The target was a protein of the sensors of blue-light using FAD family, from Methylophaga thiooxydans.

Target sequence: MKINNNIRLIYFSQSLPSLSKADIENILLESRQNNEKIDVSGILCFGGSDFIQVLEGEESTIISLYAKILKDTRHQSCQLLDIHFADSRLFEKWSMGFVERSKADFEKLHLILNQSKKSNKLASSEITTLLKTYLGSNQ

Starting minibinder: MSLAEKFAEAYKKADPDSRALLRGLLGALERFVDENGKNTTVKKFKEYLKKKYGIDDPKFDKLLEQ

In silico complex, binder last:
């Protein structure tokens, strides 16, 4: 049976300067617990003061989750990079995978983002591929 | 409920055509929250849509109604 309402959402945001490592750990704990209950999978990548997150799941569930993220005071300057219907999940194994990368590694992601202003679909594919590689390396 | 939560509830209740419309407004919602703070109202968002995009549709009133 094909999943016709599965969507993938990718967004970028900046953390507040006051955000601590303990705050990040709490975000991960909350995300993992909540995502498991609502059948959401994804990855959170943190570096310097920036977040990139991918969320996958049922259409209305993902929209609702992103709305909570927009409300969340622990970050700012959210920028939706892409949202699309997807035939299958890329991060199905993780209710929320986590990768921490250096500022230099995030500069590579920013370069992809800057190029993506010309083609959102291509940049989305490159970013998700890179994030999946990061998770594979850390296991 | 916050504006974002009301948007999500409207989306959940909406038929497919209304969902497509709401998905098209997700970028506007994002920019509005960024410009006006995370604790804002449906009324202010409607005013923003009218001012910025010329959107003044009674369907949105019903979809986002408190």
């Amino acid at each position: 049976m094909k999943i016709n309402n599965n969507i993938r959402l990718i967004y970028f945001s900046q953390s507040l300067p006051s955000l601590s490592k303990a705050d990040i750990e709490n975000i991960l704990l909350e995300s993992r617990q909540n995502n498991e209950k609502i059948d959401v999978s994804g990855i959170l990548c943190f570096g310097g003061s920036d977040f990139i997150q991918v969320l996958e799941g049922e259409e209305s569930t993902i929209i609702s989750l992103y709305a909570k993220i927009l409300k969340d005071t622990r970050h700012q300057s959210c920028q939706l990079l892409d949202i699309h219907f997807a035939d299958s999940r890329l991060f199905e194994k993780w209710s929320m995978g986590f990768v921490e990368r250096s500022k230099a590694d995030f500069e590579k992601l920013h370069l992809i983002l800057n190029q993506s202003k010309k083609s959102n679909k291509l940049a989305s594919s490159e970013i998700t591929t890179l994030l999946k590689t990061y998770l594979g390396s850390n296991q | 409920m916050s504006l974002a939560e009301k948007f999500a509830e409207a989306y959940k209740k909406a038929d497919p055509d209304s969902r497509a419309l709401l998905r098209g407004l997700l970028g506007a919602l994002e920019r509005f929250v960024d410009e006006n703070g995370k604790n804002t109202t449906v009324k202010k968002f409607k005013e923003y849509l009218k001012k910025k995009y010329g959107i003044d549709d009674p369907k949105f009133d019903k979809l986002l109604e408190q």

Nothing was assayed, and every structure and effect on binding is a model's prediction.

Trial 1. R19K, L26P and K38V on binding to the target: a probable large impairment relative to the parent (the best design so far, here the starting one). In the parent, R19 formed a salt bridge with target E59, L26 rested against target Y66 and L80, and K38 hydrogen-bonded to the target backbone at L70 and D72. The variant could not be placed reliably. Proline may have disrupted binder helix 2, but the three effects could not be separated.

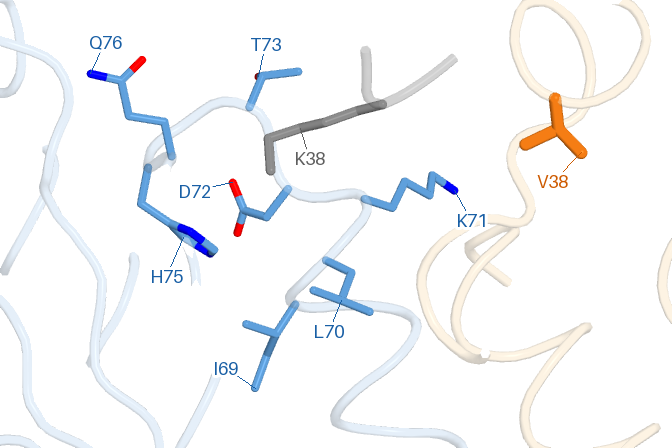
K38V overlaid on the parent's pose near target L70, K71, D72 and T73, with the old side chain gray, the new one orange and target residues blue. These views use one predicted model apiece and draw its polar contacts as dashes; the text goes by what most predictions agree on, which may be fewer bonds.

Trial 2. Introduced into the parent, Y11T produced a large loss in predicted binding. Y11, on binder helix 1, had hydrogen-bonded to target E59 and lain against E59 and I63. No dependable pose emerged with threonine, which keeps a hydroxyl but probably lacked the ring's reach and surface.

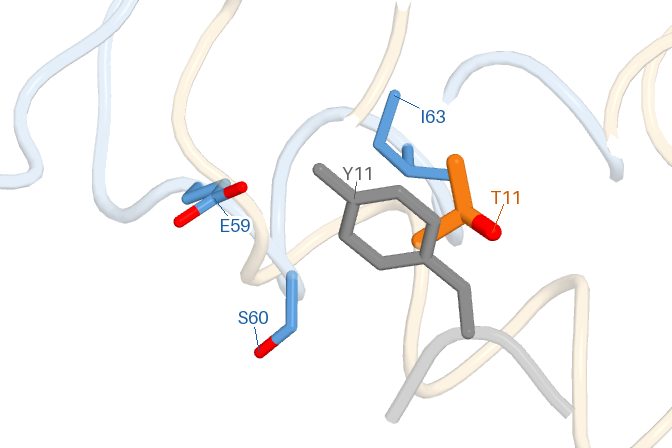
Y11T overlaid on the parent's pose, with target E59, S60 and I63.

Trial 3. E30R was worth a look, because it sharply impaired modelled binding. E30, on binder helix 2, had touched target L70, Q79 and L80 and hydrogen-bonded to the backbone of the latter two. The variant's placement was uncertain. Arginine may have been too long, or unsuitably charged, for a site so near the target backbone.

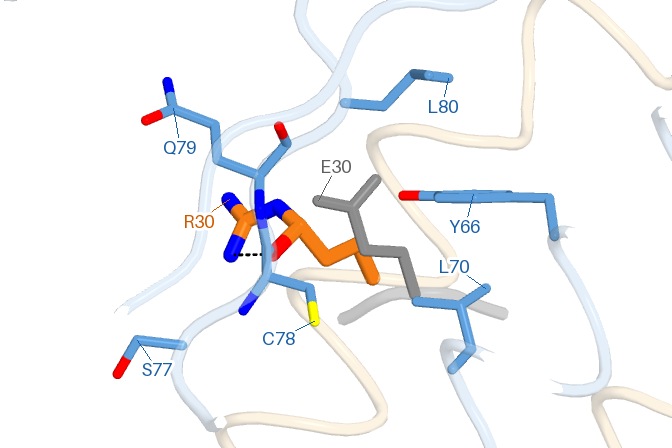
E30R beside target Y66, L70, Q79 and L80.

Trial 4. With S2Y, E5Q and R19V swapped in, the design ended up a weaker predicted binder. Binder S2 had only grazed target K71, whereas binder E5 and R19 had formed salt bridges with target K71 and E59, respectively. Removing those charges was a plausible cause, though there was no trustworthy pose to check it against.

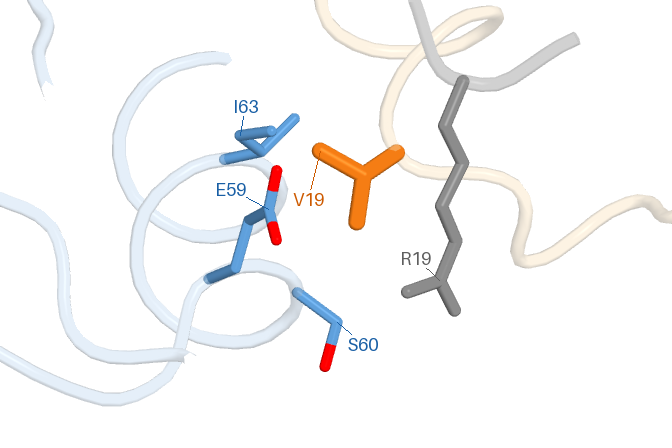
R19V beside target E59, S60 and I63.

Trial 5. Annotation for the binder: Y11F, L26A and V33P made it bind far worse in the model, with no clear docking position. Phenylalanine lacked the hydroxyl that had bonded to target E59, and alanine shortened the side chain facing target Y66 and L80. Binder V33 had scarcely reached target L70, but proline there could have distorted helix 2. No single change could be blamed.

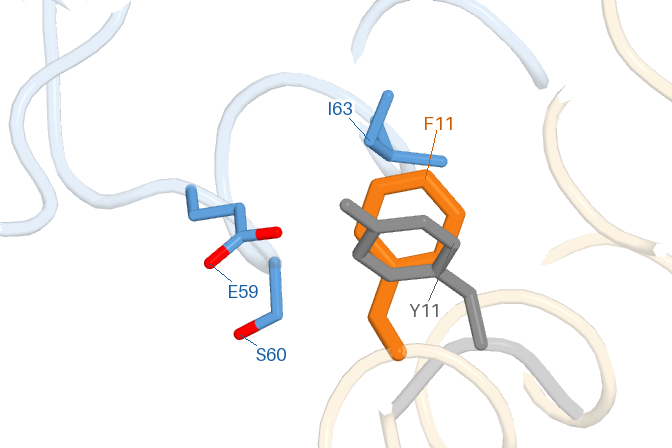
Y11F overlaid on the parent's pose, with target E59, S60 and I63.

Trial 6. R23V on binding to the target: a probable large impairment. R23, on binder helix 2, had paired with target E59 and leaned on target F85. The variant had no settled pose, presumably because a short, neutral valine could neither complement the carboxylate nor extend along the aromatic ring.

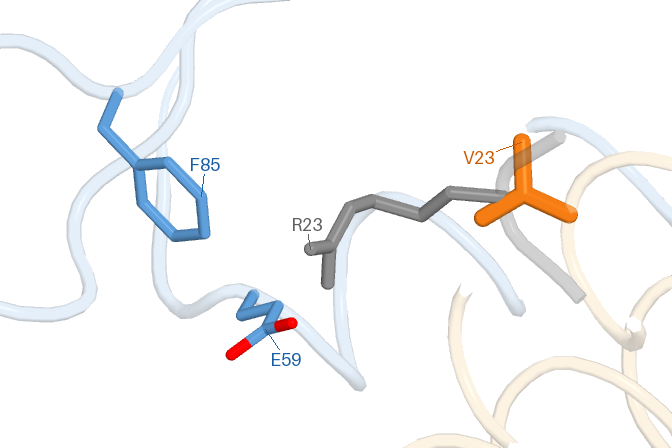
R23V overlaid on the parent's pose, with target E59 and F85.

Trial 7. Introduced into the parent, L29P produced a steep drop in computed binding. Binder L29 had made a hydrophobic contact with target L70, and the variant gave no reliable complex. Proline lacks the backbone NH that a helix uses for hydrogen bonding, so damage to helix 2 may have added to the loss of the leucine.

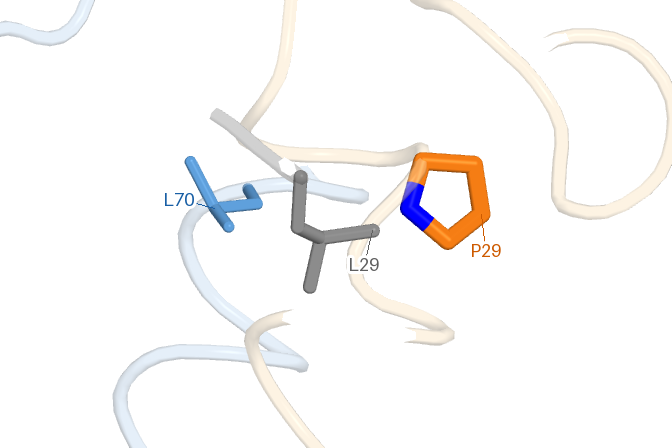
L29P overlaid on the parent's pose, with target L70.

Trial 8. E30A was worth a look, because it greatly improved predicted binding. The glutamate's hydrogen bonds to the backbone of target Q79 and L80 disappeared. Alanine sat against target Y66 and L70, and binder D34 gained packing against target S77. Together with E30R, this suggested that the site preferred a small nonpolar group to a long one of either charge. The glutamate's bonds may not have repaid the cost of stripping water from it. This variant became the parent.

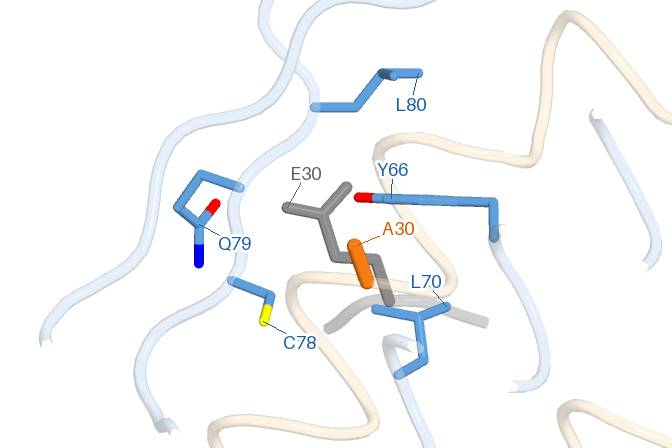
E30A beside target Y66, L70, Q79 and L80.

Trial 9. With A4G swapped in, the design was predicted to bind much like the parent, which was retained. A4, on binder helix 1, had contacted target A67 and L70. Glycine only brushed A67, and binder E5 lost its packing against target K71. These small contacts apparently contributed little.

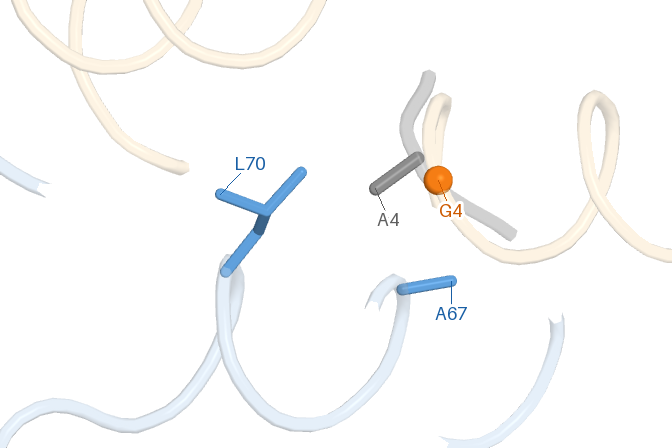
A4G beside target A67 and L70.

Trial 10. Annotation for the binder: K12R, R23P and L29T made its expected binding far worse, and its placement doubtful. Binder K12 had only skimmed target S60 and S64, so the other changes were likelier causes. R23P removed a partner of target E59 and F85 while putting proline into helix 2, and L29T shrank the hydrophobic surface offered to target L70.

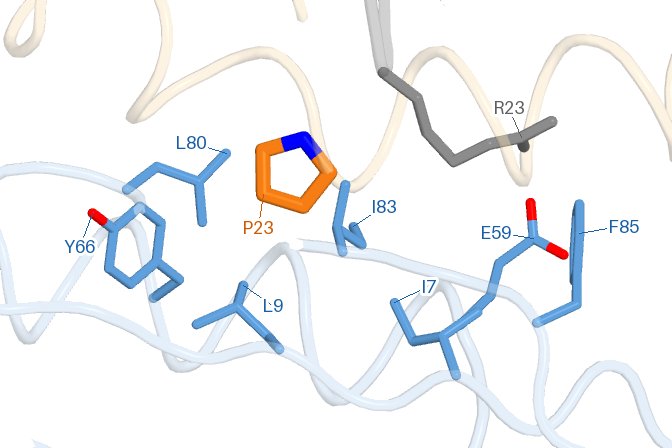
R23P with target E59, Y66, I83 and F85 among the surrounding residues.

Trial 11. R19G on binding to the target: a probable large impairment. The salt bridge to target E59 vanished, and glycine made no lasting contact. A new hydrogen bond from binder K38 to the backbone of target H75 did not compensate. The result pointed to a need for the charge pair, although glycine might also have loosened helix 2.

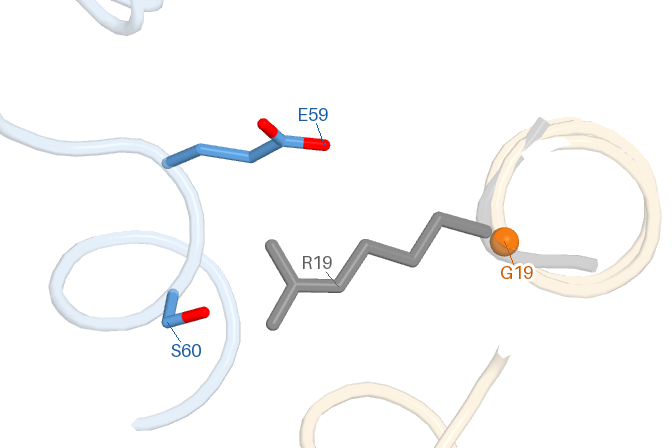
R19G beside target E59 and S60.

Trial 12. Introduced into the parent, Y11V, D34Y and K38Q produced a heavy loss in modelled binding. Binder Y11 had covered target E59, S60 and I63, while binder D34 and K38 had hydrogen-bonded to the target backbone at S77 and L70. No credible pose remained. Losing the tyrosine might have sufficed, as in trial 2, but the other changes could have contributed.

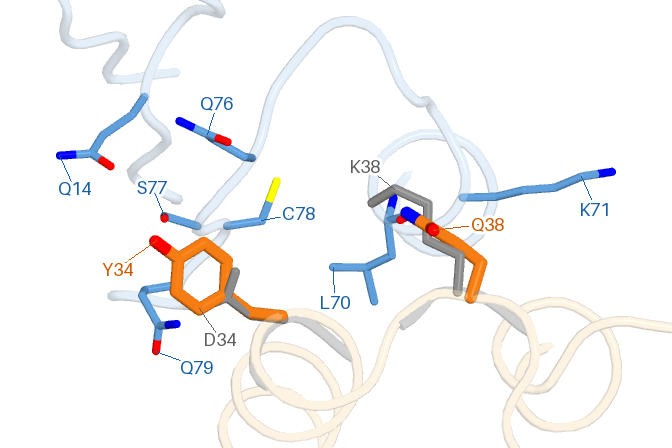
K38Q and D34Y overlaid on the parent's pose, with target L70, K71, S77 and C78.

Trial 13. The combination of E5D, L26A and D34N was worth a look, because it improved computed binding. Binder D5 kept the salt bridge to target K71. Binder A26 gave up the leucine's contact with target L80 but stayed against target Y66, now hydrogen-bonding to it through the binder backbone. Binder N34 still touched target S77, while its hydrogen bond moved from the backbone of S77 to that of C78.

Elsewhere, binder F7 met target I63 and binder R23 met target I83, while binder A30 left target Y66. A smaller residue 26 may have let the helices settle closer, though no change was tested alone. The result also hinted that L26A had not been the main problem in trial 5. All three changes joined E30A in the parent.

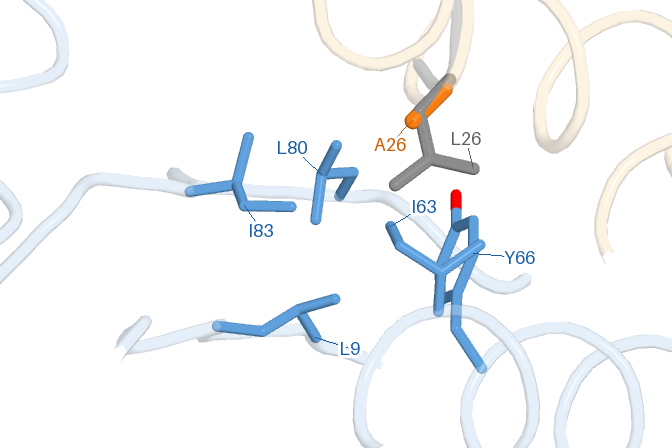
L26A beside target I63, Y66, L80 and I83.

Trial 14. With Y11I, R23Q and V33E swapped in, the design ended up a far weaker predicted binder, lacking a well-defined pose. The first two changes removed a hydroxyl and a positive charge that had engaged target E59. The third put an acid near hydrophobic target L70. The loss agreed with earlier trials at binder positions 11 and 23, without revealing each change's share.

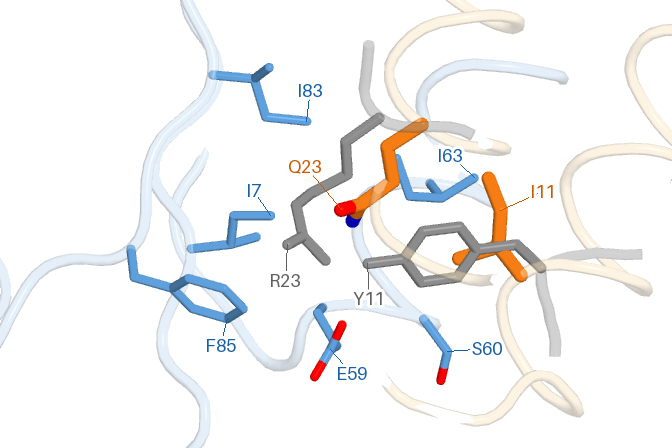
R23Q and Y11I overlaid on the parent's pose, with target E59, I63, I83 and F85.

Trial 15. Annotation for the binder: A4P, K46R and K59R made it bind better in the model. In this parent, A4 touched only target A67, whereas P4 reached target A67, L70 and K71. Binder K38 lost its hydrogen bond to the backbone of target L70. Binder positions 46 and 59, on helices 3 and 4, had no persistent target contact before or after. Proline is often tolerated at the start of a helix, so its added packing was a plausible explanation, but indirect effects of the arginines were not excluded. All three changes were carried forward.

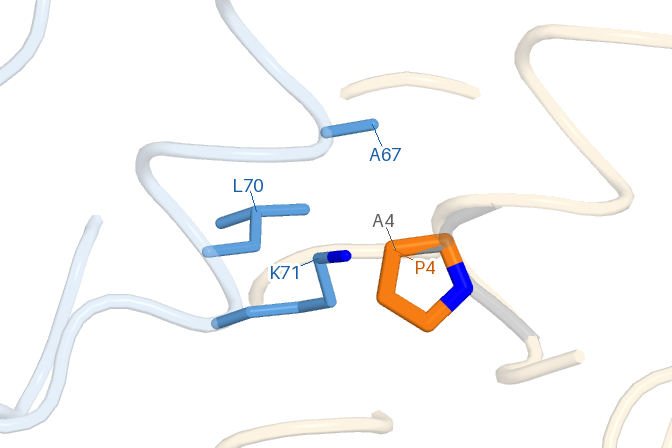
A4P beside target A67, L70 and K71.

Trial 16. N36Y on binding to the target: probably a wash. Neither side chain at this position on binder helix 2 held a contact with the target, so the added ring presumably had nothing to engage. The parent was retained.

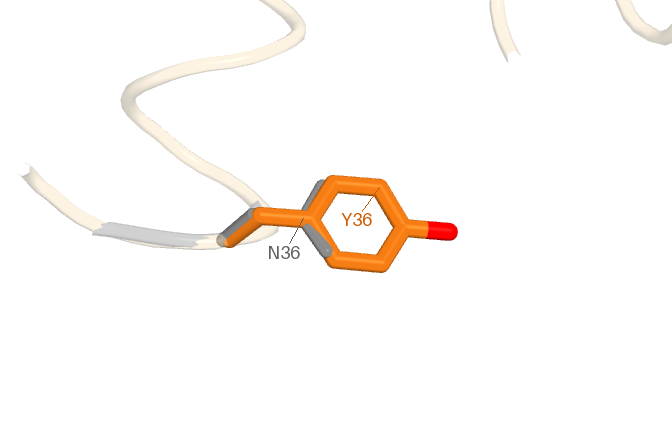
N36Y, with no target residue near enough to be drawn.

Trial 17. Introduced into the parent, F7M, A26K and N34V produced a large loss in predicted binding, leaving no convincing pose. Methionine replaced the ring that had met target I63, and valine could not reproduce the side-chain hydrogen bond to the backbone of target C78. Lysine may have crowded target Y66 where alanine had fitted closely. The individual effects remained unresolved.

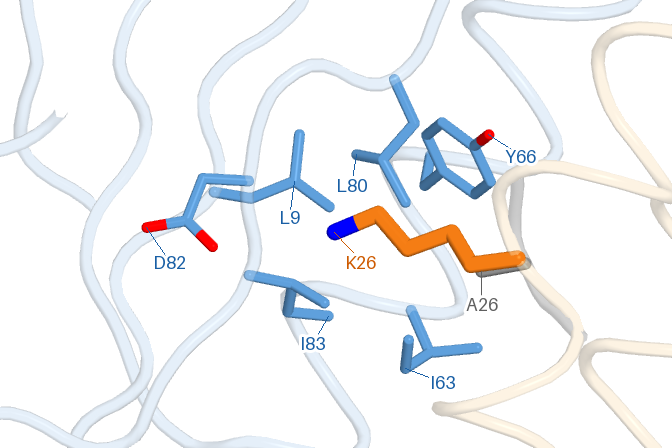
A26K overlaid on the parent's pose, with target I63, Y66, L80 and I83.

The best design came from trial 15. It carried A4P, E5D, L26A, E30A, D34N, K46R and K59R, and was predicted to bind far better than the start, with a confidently modelled interface.

Final sequence: MSLPDKFAEAYKKADPDSRALLRGLAGALARFVNENGKNTTVKKFREYLKKKYGIDDPRFDKLLEQ

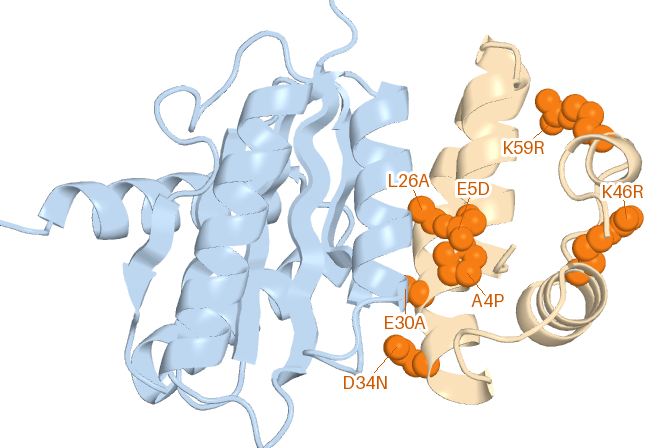
The whole final complex, with the target pale blue, the binder pale orange and side chains that differ from the start as orange spheres.

The predictions favored a binder that surrounded target E59 with tyrosine at position 11 and arginines at 19 and 23, each of which was costly to replace on its own. Facing target Y66 and L70, they favored alanine at binder position 30, leucine at 29 and, less certainly, alanine at 26. Support for binder P4 against target A67, L70 and K71, an acid at 5 paired with target K71, and binder N34 beside target S77 and C78 came only from combined changes. The predictions argued against stripping away the partners of target E59, placing a long charged side chain at binder position 30, or putting proline within helix 2.